A phenylalanine sits on a beta strand of a metal-sulfur cluster biosynthetic enzyme from Pseudomonadota, among small hydrophobic side chains, several aspartates and a tryptophan-bearing tail. This surface is the target for a helical minibinder of 82 residues. The structures here are computed rather than measured, so read every change in binding as a prediction.

The target: MTTAPEPTGRGTLADSVRDSLRAVIDPELGENVVDLGLIYFVAVDDRSTAHVVMTTTTRGCPAVGYLKDGVERAACAVPGVAAAEVAVTYDPPWSPDMMSGPSGQRRPPAKPRFWRPW

The starting binder: SLDEDFAIKFGRMIQRGKPAEELLGLVMPYIVKAETERQLRRIGRAVERELRRNASKISRRDARRVRRFARRFIRRKIRMLQ

What happens with R16P/E21N? The binder's R16, in helix 1, rests against target D46, while E21, in helix 2, forms a salt bridge with target K111. Computed binding goes down sharply, and the binder has no reliable placement. Proline may disrupt the helix and asparagine gives up a charge, but their effects cannot be separated.

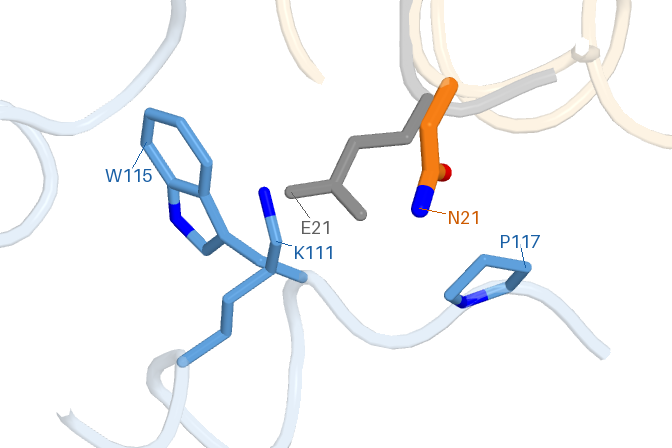
E21N near target K111, W115 and P117, with the old side chain gray, the new one orange and target residues blue. In every panel, a dashed line is a polar contact in that particular model; some don't hold up in repeat predictions, and the text doesn't count them.

How does L24K fare, replacing a helix 2 leucine that touches the target's strand phenylalanine, F41? It sends computed binding far down, leaving the pose uncertain. A charged side chain is probably a poor partner for this hydrophobic spot.

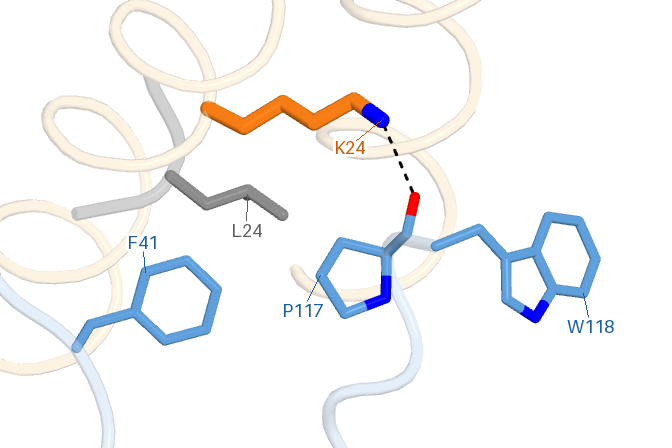
L24K beside target F41, P117 and W118.

What about two tryptophans, L24W/R65W? The binder's L24 meets target F41, and R65, in helix 4, lies against target W118. Computed binding goes down a long way, with no dependable pose to inspect. The large rings may crowd the interface, though either mutation could be responsible.

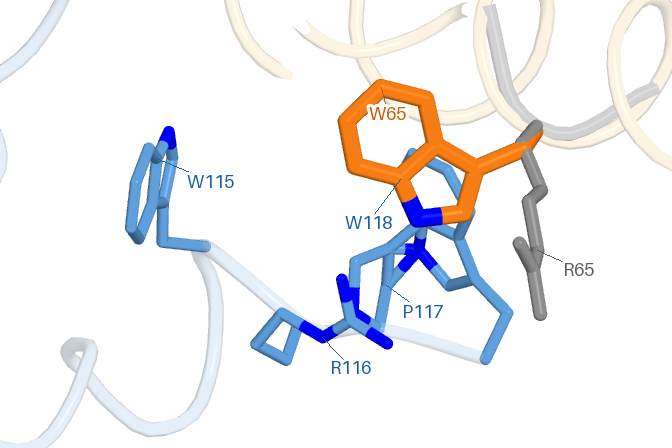
R65W laid onto the earlier pose, with target W115, R116, P117 and W118.

What does E22I do? This helix 2 glutamate touches target A43 and hydrogen bonds to the backbone of target V44. Computed binding goes down steeply, and no clear docking emerges. An isoleucine side chain cannot make that hydrogen bond, a likely cause.

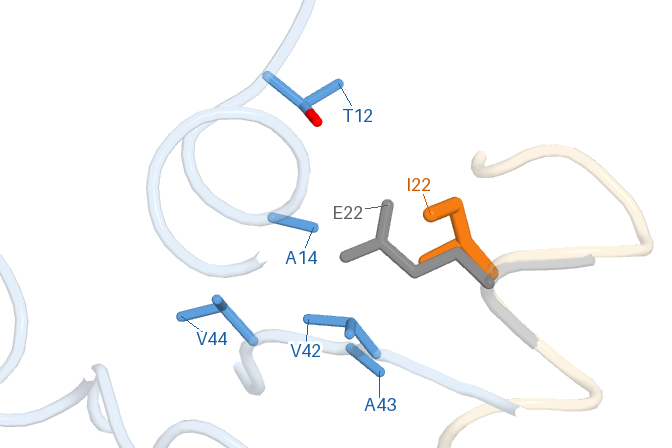
E22I laid onto the earlier pose, near target A14, A43 and V44.

How does helix 2 take L26I/M28R, where L26 contacts target H51 and M28 contacts target F41? The pair drives computed binding well down, and the complex is poorly defined. Charge beside F41 could be the trouble, as could isoleucine's different shape.

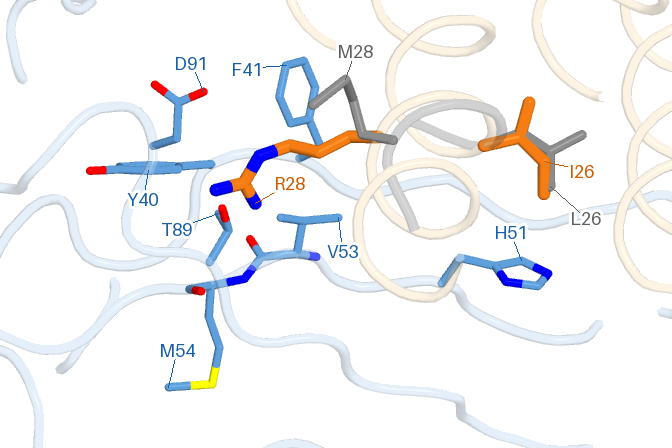
L26I/M28R laid onto the earlier pose, with target F41, H51 and V53.

Does it matter which positive residue lies against target F114? R72K replaces the helix 4 arginine there with lysine, and computed binding goes down. The lysine still touches F114, so the contacts do not explain the loss.

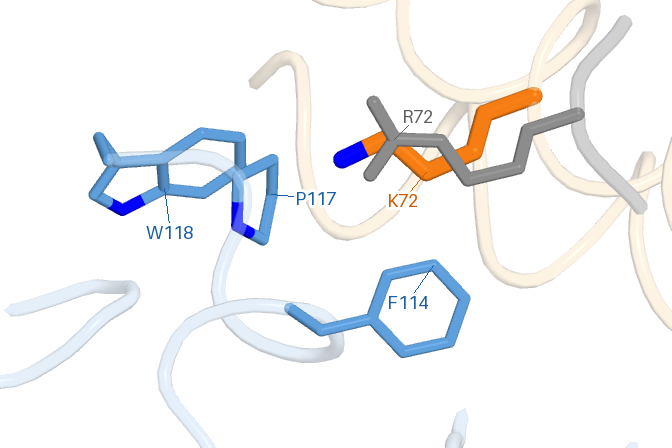
R72K with target F114, P117 and W118.

What if L24Y puts tyrosine where the binder's leucine meets target F41? Computed binding goes down heavily, without a trustworthy pose. Taken with L24K, this suggests that the position suits a nonpolar side chain of modest size. The starting sequence remains the best design so far.

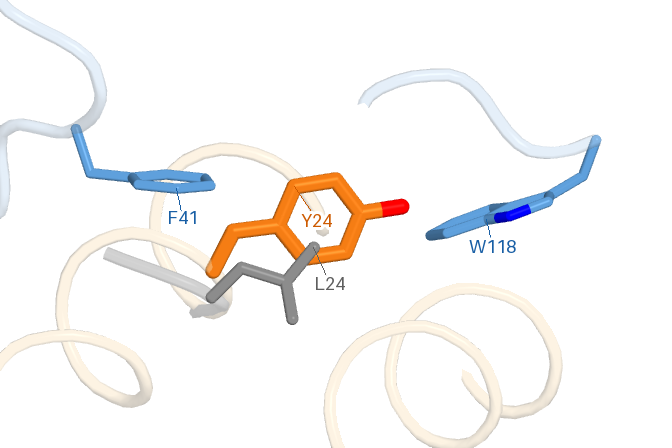
L24Y laid onto the earlier pose, beside target F41 and W118.

What comes of F73R, at a helix 4 phenylalanine that touches target D91, P92 and F114? Computed binding goes up sharply, making this the best design so far. The arginine trades that packing for a salt bridge with D91, and binder E22 gains contact with target A14. A positive charge probably suits the acidic loop better than an aromatic ring does.

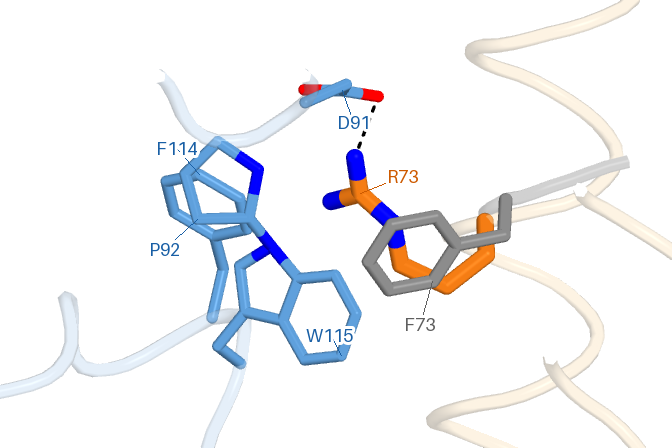
F73R among target D91, P92, F114 and W115.

With F73R carried forward, what does L26I do alone at the contact with target H51? Computed binding goes far down. The isoleucine still reaches H51, but binder E22 loses target A43 and V44, and binder L24 loses target F41. Branching close to the backbone may shift how helix 2 sits on the sheet.

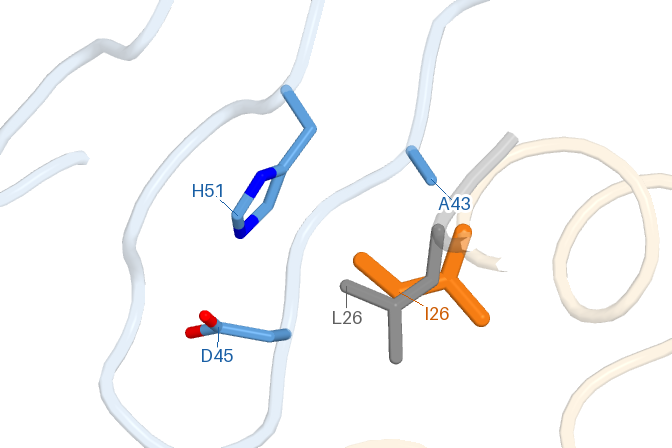
L26I with target A43, D45 and H51.

How does R12E/K18A play out? The binder's R12, in helix 1, forms a salt bridge with target D46, while its loop residue K18 only grazes target V44. Computed binding goes up, and both mutations join the best design so far. E12 pairs with target R47 despite staying near the like-charged D46, and A18 makes no lasting contact. Binder R16 gains a salt bridge with D46 and a hydrogen bond to the V44 backbone. The rearranged charges may explain the gain, though neither mutation is tested alone.

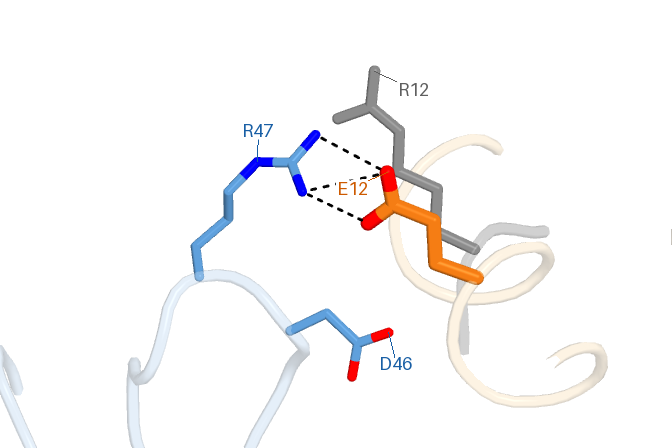
R12E beside target D46 and R47.

What if E12I makes that glutamate, which touches target D46 and pairs with target R47, hydrophobic? Down goes computed binding, by a wide margin. Isoleucine keeps the D46 contact but loses the salt bridge, and binder R16 and E22 both lose their hydrogen bonds to target V44. The R47 pairing may help hold this region in register.

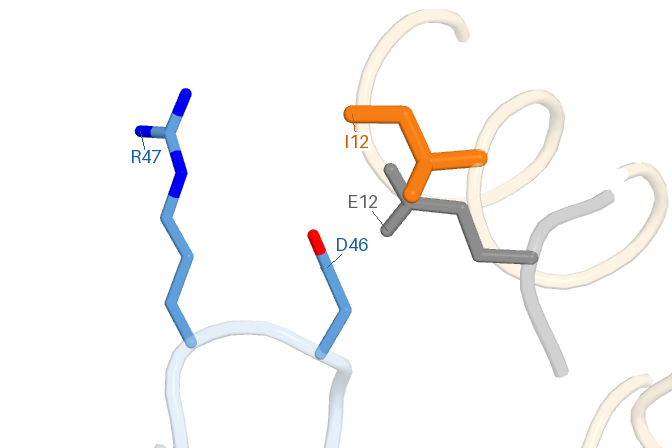
E12I beside target D46 and R47.

And a charge reversal one turn along, R16E? The binder's arginine bonds with target D46 and the V44 backbone, and lies against the like-charged target R10. Computed binding goes down steeply. Glutamate only brushes D46, and binder E22 comes away from target A43 and V44. Losing a hydrogen bond donor and setting acid beside acid probably outweigh any relief near R10.

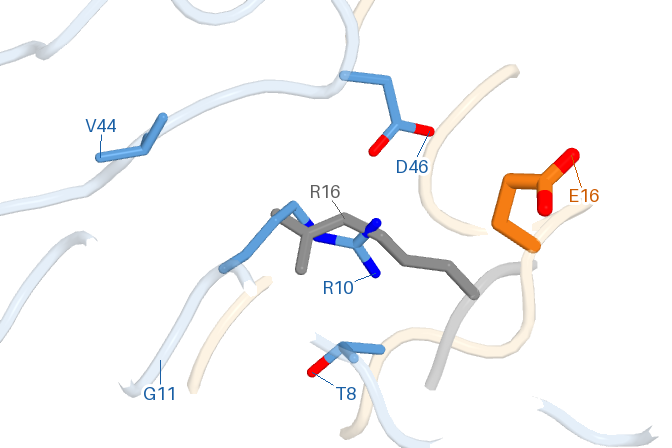
R16E with target R10, V44 and D46.

What follows from P29F, at a helix 2 proline that touches target V53? Computed binding goes up, and the mutation is kept in the best design so far. The ring spreads across target H51, V53, E85, V86 and A87, although binder K33 loses its salt bridge with E85. Fuller coverage of the sheet is a likely reason, and removing proline may also steady the helix.

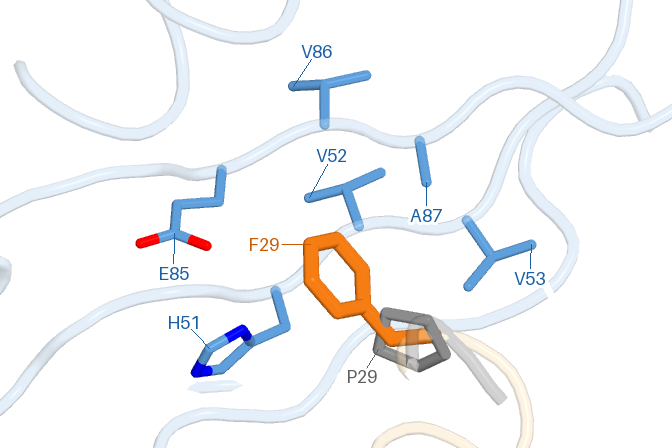
P29F with target H51, V53, E85, V86 and A87.

How does E22R do in place of the glutamate that touches target A14 and A43 and bonds to the V44 backbone? It takes computed binding far down. Arginine keeps A14 and finds a salt bridge with target D15 and a hydrogen bond to the target's V42 backbone. These apparently cannot make up for losing A43 and V44.

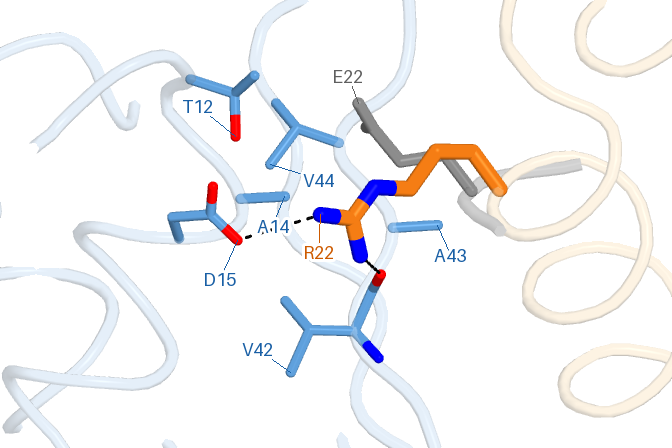
E22R near target A14, D15, V42, A43 and V44.

What about a ring at that same contact with target A14, A43 and V44, through E22Y? Computed binding again goes down sharply. Tyrosine retains A14 and A43 but bonds to the backbone of target G11, and binder R16 also lets go of V44. None of the replacements tried here shows the V44 hydrogen bond, which points to it as glutamate's key contribution.

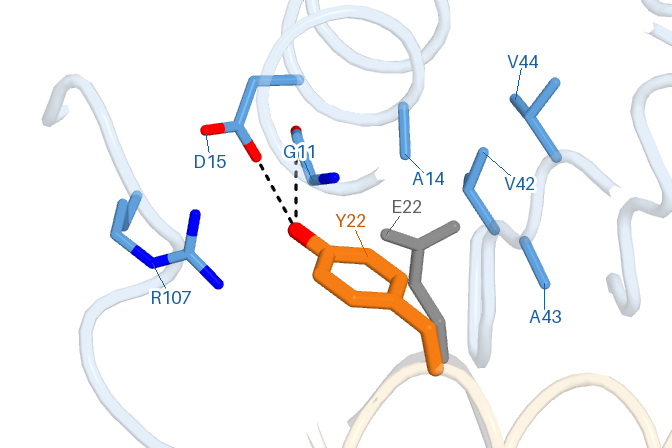
E22Y near target G11, A14, A43 and V44.

Where does E21Y/F29I lead? The binder's E21 now pairs with target K111 and R116, and F29 covers the target sheet around V53. Computed binding goes down a great deal. Y21 exchanges its salt bridges for a hydrogen bond to target T12 and contact with target W115, while I29 keeps the ring's partners except V86. Lost charge pairing, thinner packing or both could be responsible.

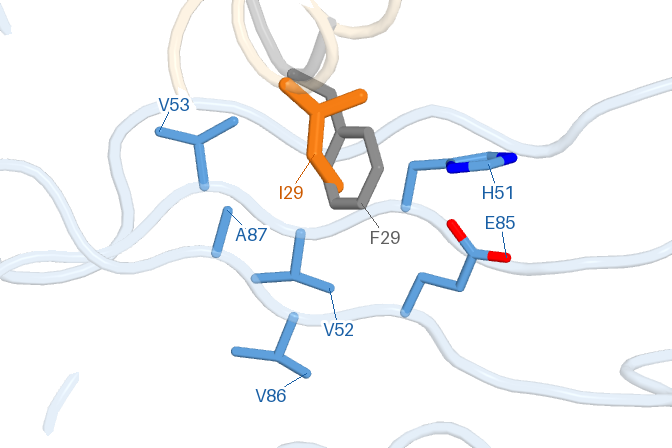
F29I with target H51, V53, E85, V86 and A87.

What is the effect of I14L, at a helix 1 position with no consistent target contact? Computed binding holds about level, and the mutation is not kept. Leucine makes no steady contact either, which probably explains the tolerance despite small shifts elsewhere.

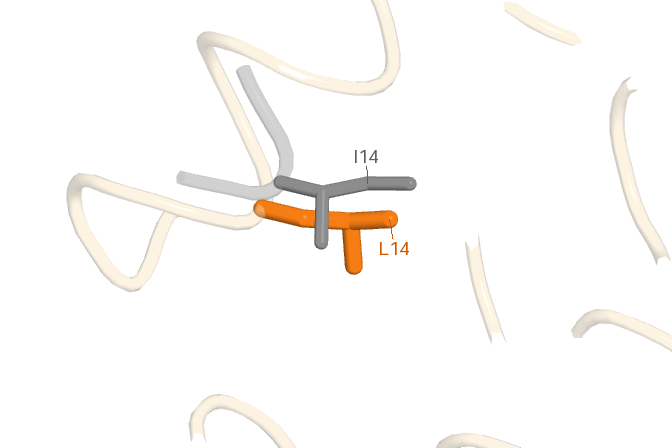
A close view of I14L on the binder.

The best design overall is R12E/K18A/P29F/F73R, with computed binding far above the start and a confidently predicted interface.

Its sequence: SLDEDFAIKFGEMIQRGAPAEELLGLVMFYIVKAETERQLRRIGRAVERELRRNASKISRRDARRVRRFARRRIRRKIRMLQ

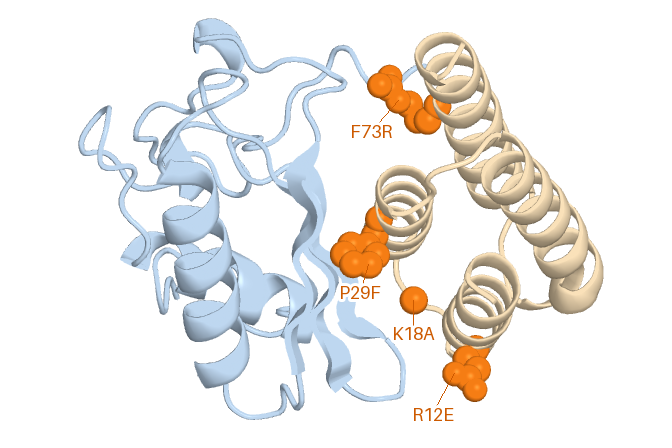
The final complex, with the target pale blue, the binder pale orange and side chains that differ from the start as orange spheres.

The predictions favor a binder that lays hydrophobic side chains across the target's sheet and matches the charges around it. In the middle, that means binder L24 and M28 against target F41, L26 against target H51, and an aromatic F29 over target V53 and its neighbors. Along the strand, binder E22 and R16 supply hydrogen bonds to the target's V44 backbone. Around the rim, the favored binder residues are arginines at 16 and 73 for target D46 and D91, and glutamates at 12 and 21 for target R47, K111 and R116.

The same predictions argue against charge or large rings at binder position 24, isoleucine at 12 or 26, an acid at 16 and lysine at 72. They most consistently favor keeping L24 and E22, and at position 22 even a replacement that finds new contacts does much worse without the bond to target V44.